The target was the Fur family transcriptional regulator (ferric uptake regulator) from Sinomicrobium.

Target sequence: MSAAMTPVNKDIENLLRSHRLKRTSARMEILSLLLGSSHTISYNDISDALGDNFDKSTVYRTLNSFEEKGIIHAVNDGTGGIKYAVTREEGREAHVHFKCDNCSQTYCLPDTKIPNVKAPRGFVIKNSSLLINGTCKYCS

Starting minibinder sequence: DEEELANLSPEERAEYDRLYRQDIAFLRRALARVIARMRRRGDGKGRHFVRLLRRRLREAIAGYRRFRRLNQ

All structures and binding effects described here were predicted by computation, not measured in a laboratory.

## Round 1: L5V and L19V

Binder mutations L5V and L19V against the target: probable impairment. Both valines had less reach than the leucines they replaced. V5, in helix 1, only grazed target M5, while V19, in helix 2, kept target P7 and N9 but lost K10. Neither mutation could be blamed alone, and the starting design remained the running best.

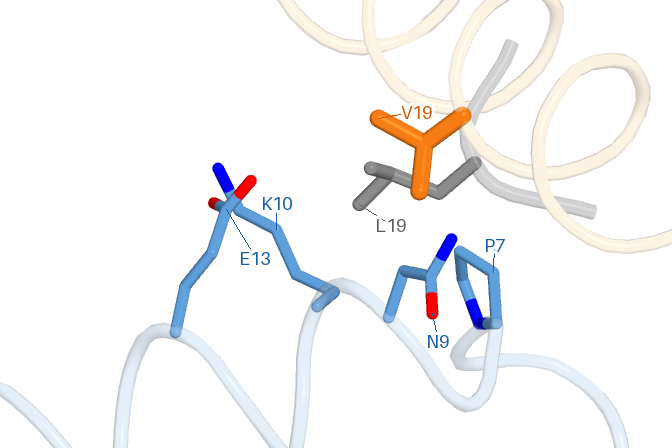
L19V beside target P7, N9, K10 and E13, with the old side chain gray, the new one orange and target residues blue. These views use one predicted model apiece and draw its polar contacts as dashes; the description keeps to bonds found in a majority of the models.

## Round 2: L19Y, Y20V and F26W

When L19Y, Y20V and F26W were modeled, the complex was strongly destabilized. In binder helix 2, Y20 had lain against target T6 and P7 and hydrogen-bonded to the M5 backbone; valine merely brushed T6. Y19 and W26 formed hydrogen bonds to target N9 and E29, respectively, but the binder shifted, suggesting that the reshaped helix face fitted poorly. All three were discarded.

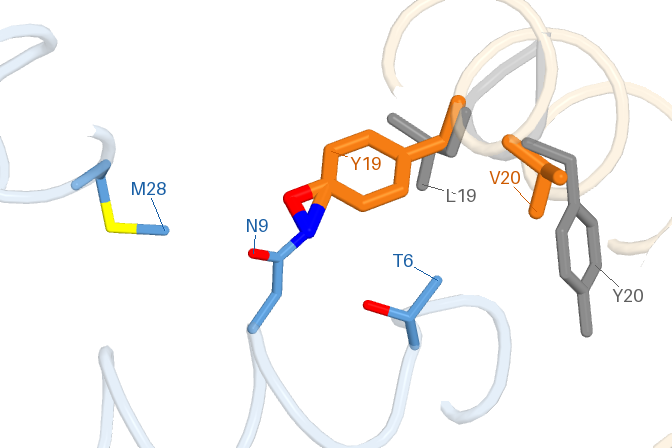
L19Y and Y20V near target T6, N9 and M28, with the old binder overlaid on the new pose.

## Round 3: E2V, R56D and R66K

Binding with E2V, R56D and R66K was predicted to worsen sharply, and the variant, which could not be placed reliably, was dropped. Binder E2 and R66 had both bordered target M5. R56, in helix 3, had hydrogen-bonded to the backbone of target S32 and L33. Aspartate cannot donate such bonds to carbonyl oxygens, making it a plausible but unproven cause.

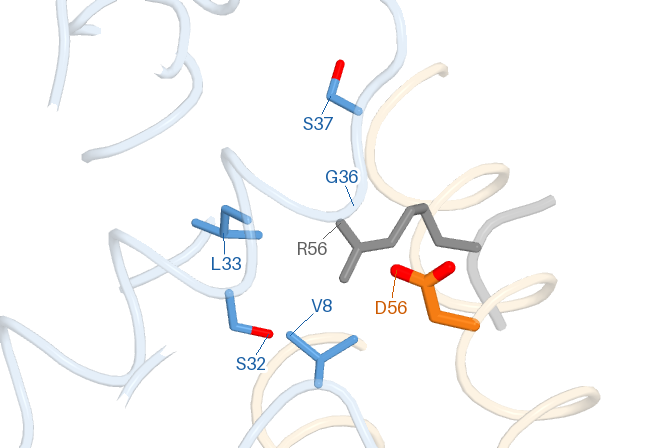
R56D beside target S32, L33 and G36.

## Round 4: R33Y and R56E

R33Y and R56E against the target: probable severe impairment. Both binder arginines had bonded to the target backbone, R33 from helix 2 to A49, and R56 to S32 and L33. Losing them together may have unmoored the binder, but the rejected variant gave no trustworthy structure to confirm this.

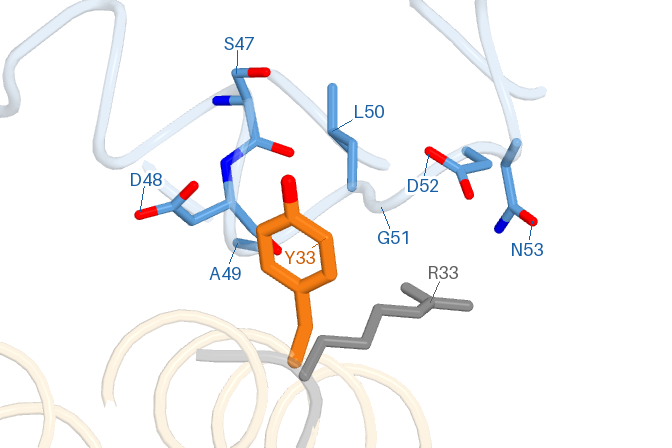
R33Y, overlaid on the earlier pose, near target D48, A49 and L50.

## Round 5: L19D, R56Q and R66I

When L19D, R56Q and R66I were modeled, the complex was destabilized. Binder D19 gained a salt bridge to target K10, but Q56 bonded to target G36 instead of S32 and L33, and I66, in helix 3, lost hold of target M5. The new charge pair apparently did not offset the combined changes, so the starting design stayed.

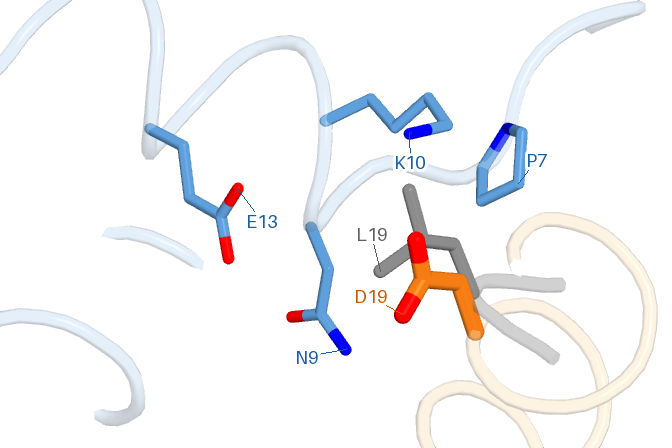
L19D beside target P7, N9, K10 and E13.

## Round 6: G46S and H48G

Binding with G46S and H48G was predicted to improve. In the binder loop before helix 3, G46 had lacked a stable partner, whereas the serine hydrogen-bonded to target D45. Binder H48 had rested against target C103, Q105 and Y138; glycine only skimmed Q105. Binder R33 and R56 also gained bonds to the backbone of target L50 and L35, respectively.

The added hydroxyl, the reduced bulk or both may have let the binder settle better. This variant became the running best.

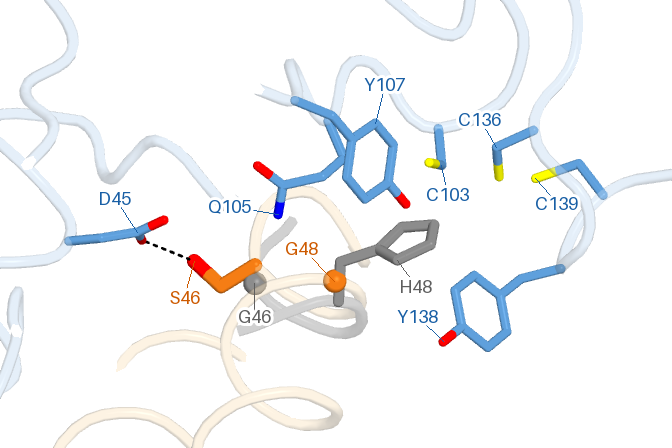
H48G and G46S near target D45, C103, Q105 and Y138.

## Round 7: D23L, R37K and L52S

D23L, R37K and L52S against the target: probable improvement. In helix 2, binder D23 had held a charge against nonpolar target V8; leucine offered a hydrophobic surface to both P7 and V8. In helix 3, S52 gave up contact with target I41 but gained a hydrogen bond to H39. Binder K37 still touched target D48, without arginine's salt bridge, and the binder's G48 backbone now bonded to target Q105.

Better-matched polarity at positions 23 and 52 was a reasonable explanation, though neither was tested alone. All three mutations joined the running best.

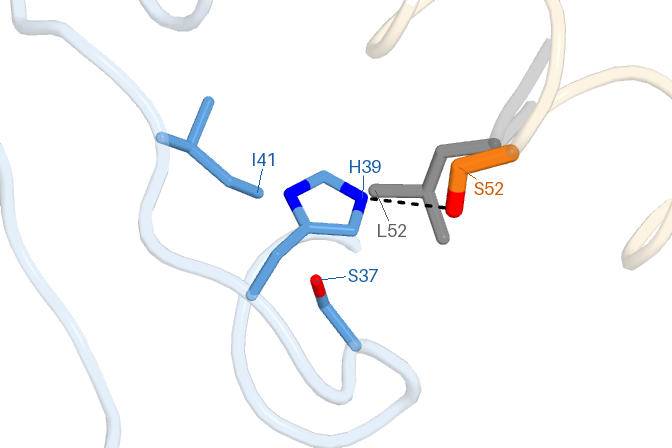
L52S beside target S37, H39 and I41.

## Round 8: Q22E, R56Q and G63L

When Q22E, R56Q and G63L were modeled, the complex's stability was essentially unaffected. Binder Q56 kept a bond to the target's G36 backbone but lost those to S32 and L33. L63, in helix 3, reached target M5, while position 22 stayed marginal to target N9. With no net gain, none was kept.

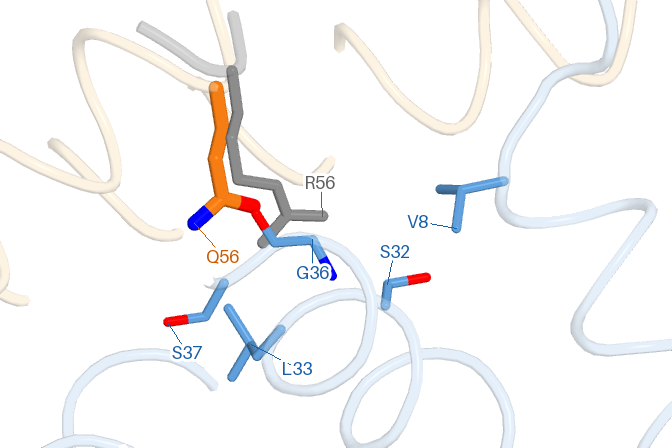
R56Q beside target S32, L33 and G36.

## Round 9: R13K and L19D

Binding with R13K and L19D was predicted to hold. Binder position 13, in helix 2, had no lasting target contact either way. D19 lost leucine's contact with target K10 but stayed against P7 and hydrogen-bonded to N9, as binder Q22 now did too. Polar contacts may have compensated for lost packing. The running best was unchanged.

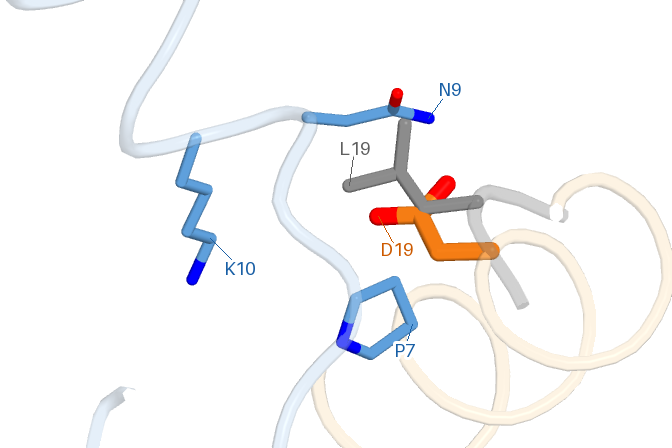
L19D beside target P7, N9 and K10.

## Round 10: F26R and E59G

F26R and E59G against the target: probable impairment. The binder's F26 ring had covered target E29, S32, L33 and L50. Arginine formed a salt bridge with E29 and a hydrogen bond with target N9 but abandoned both leucines, suggesting that nonpolar coverage mattered more. Binder E59 had no regular partner, although glycine there could have loosened helix 3. The pair was rejected.

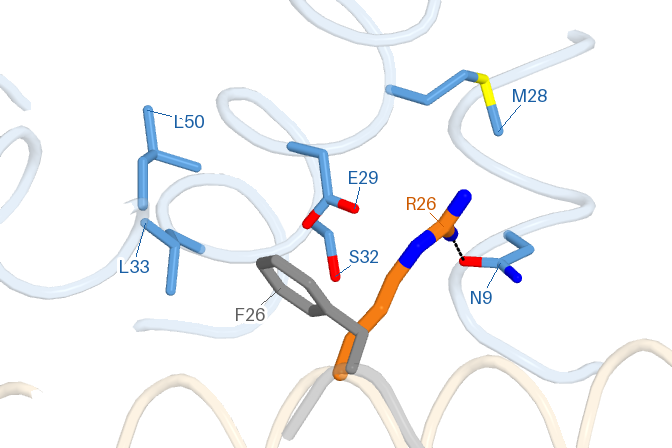
F26R among target N9, E29, S32, L33 and L50.

## Round 11: A14V and R56Q

When A14V and R56Q were modeled, the complex was about as stable as before. Binder position 14 remained outside the interface, and Q56 again kept only the backbone bond to target G36. Glutamine, a fairly long hydrogen-bond donor, seemed an adequate substitute in this background, but neither mutation was carried forward.

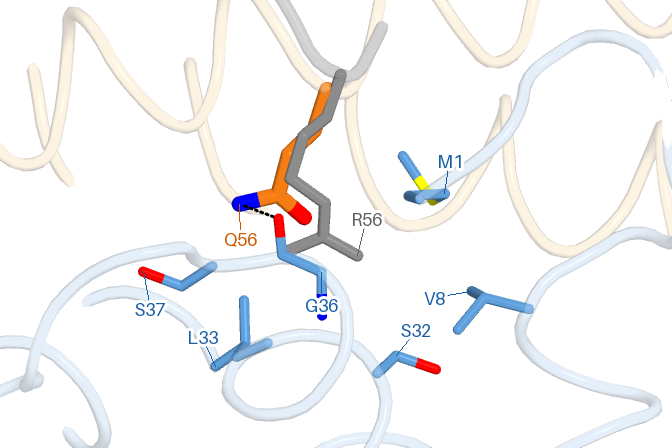
R56Q near target V8, S32, L33 and G36.

## Round 12: R18K and V34L

Binding with R18K and V34L, both in helix 2, was predicted to worsen. Position 18 did not engage the target. Binder V34 had nestled against target D48 and A49, whereas leucine only grazed D45 and D48, and binder F49 lost target A49. The longer side chain probably disturbed a close fit, and the pair was dropped.

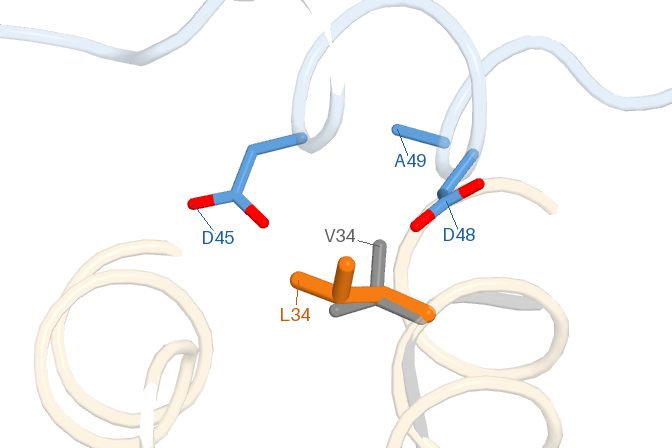
V34L beside target D45, D48 and A49.

## Round 13: L5G and R56T

L5G and R56T against the target: probable severe impairment. Glycine removed the binder side chain that had met target M5, and threonine was perhaps too short to reach the target backbone at S32, L33 and G36. No dependable arrangement emerged to distinguish these explanations, and the running best stood.

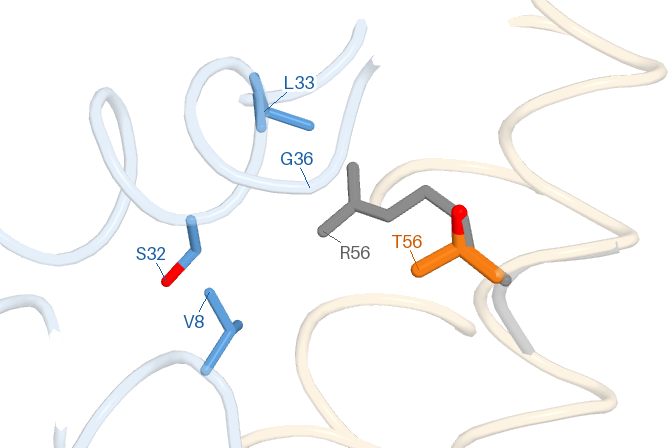
R56T, overlaid on the earlier pose, near target S32, L33 and G36.

## Round 14: E15K, R33W and R56N

When E15K, R33W and R56N were modeled, the complex was greatly destabilized, and the binder's placement became uncertain. Lysine might have relieved repulsion between binder E15 and target E13. Any benefit was presumably outweighed by replacing R33 and R56, which had gripped the target backbone around A49 and S32, respectively. The variant was set aside.

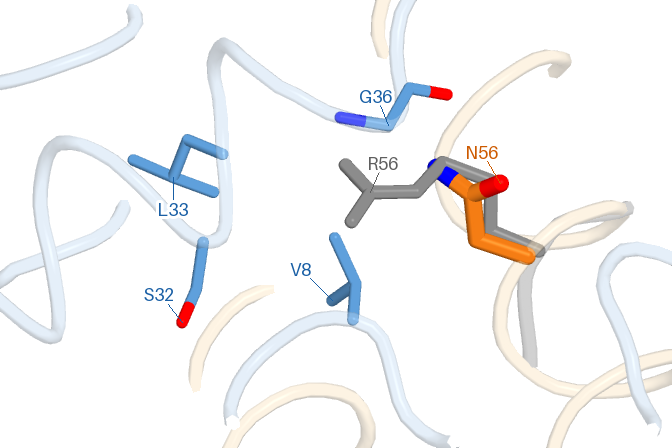
R56N, overlaid on the earlier pose, near target S32, L33 and G36.

## Round 15: L5F, R33N and R66I

Binding with L5F, R33N and R66I was predicted to hold. Binder F5 and I66 both maintained contact with target M5, whose flexible, nonpolar side chain can suit varied partners. N33 lost target L50 but preserved the bond to the A49 backbone, which may have sufficed. The running best was retained.

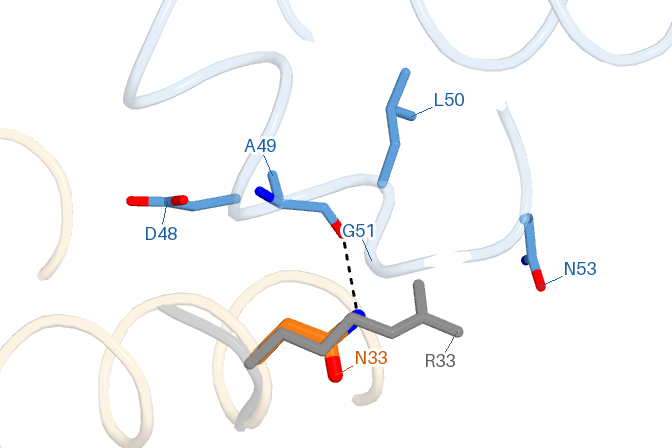
R33N beside target D48, A49 and L50.

## Round 16: D1Y, A30Y and R33I

D1Y, A30Y and R33I against the target: probable severe impairment. The binder's terminal D1 had scarcely met target M5, but A30, in helix 2, had sat directly against target A49. Tyrosine may have overfilled that space, and the isoleucine side chain could not reproduce R33's hydrogen bonds. Without a credible structure the cause remained open, and none was kept.

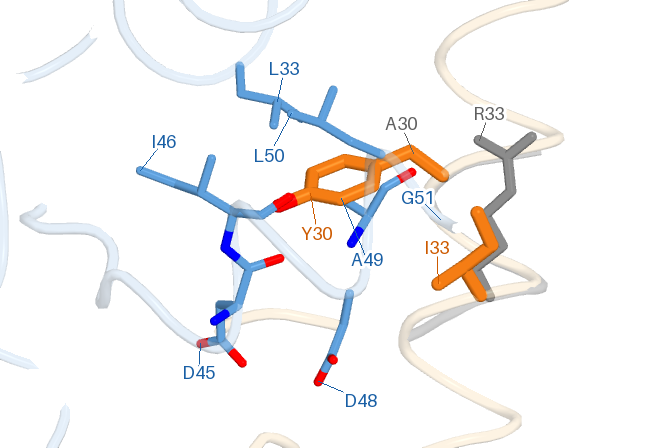
R33I and A30Y, overlaid on the earlier pose, near target L33, A49 and L50.

## Round 17: L5I and L23I

When L5I and L23I were modeled, the complex was destabilized. Binder I5 made only glancing contact with target M5, and I23 met target N9 instead of P7 and V8. Binder Y20 also lost its bond to the target's M5 backbone. Since leucine and isoleucine are isomers, branching probably mattered at one or both sites. Both leucines stayed.

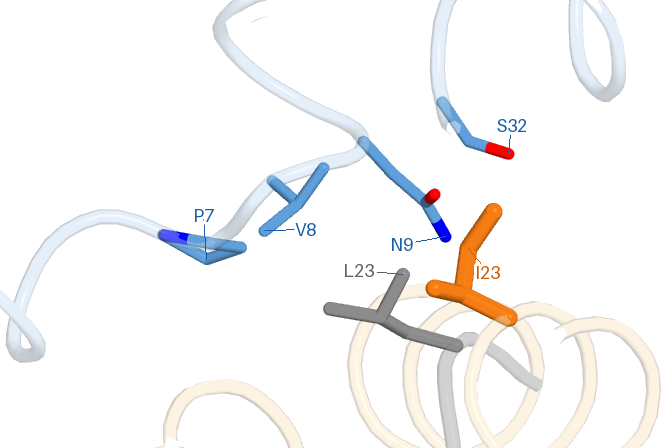
L23I beside target P7, V8, N9 and S32.

## The resulting design

The best design overall came from round 7 and carried D23L, R37K, G46S, H48G and L52S.

Final sequence: DEEELANLSPEERAEYDRLYRQLIAFLRRALARVIAKMRRRGDGKSRGFVRSLRRRLREAIAGYRRFRRLNQ

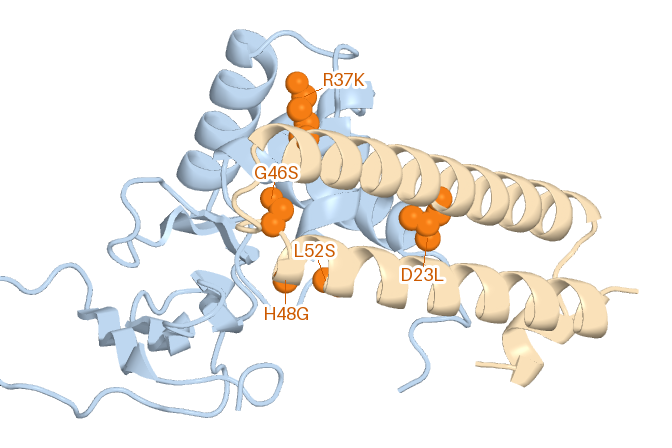
The whole final complex, with the target pale blue, the binder pale orange and side chains that differ from the start as orange spheres.

## What the target wanted

Along the target's N-terminal segment, the predictions favored well-shaped nonpolar contacts: leucine or phenylalanine at binder position 5, leucine at 23, and Y20 combining ring packing with bonds to the target backbone. Leucine suited position 19, though aspartate was tolerated in the improved background. Against the target's helices, they favored aromatic F26 over target L33 and L50, and compact A30 and V34 against target A49.

The favored polar contacts came from donors to the target backbone, arginine or asparagine at binder position 33 and arginine or, in the improved background, glutamine at 56. Small residues also featured in the predicted gains, with binder S46, G48 and S52 bonding to target D45, Q105 and H39, respectively.

Because mutations always came in groups, each preference remained an inference. The predictions disfavored variants with acidic or short side chains at binder position 56, aromatic or aliphatic ones at 33, added bulk at 30 or 34, β-branching at 5, 19, 20 or 23, or a salt bridge bought at the cost of the F26 ring.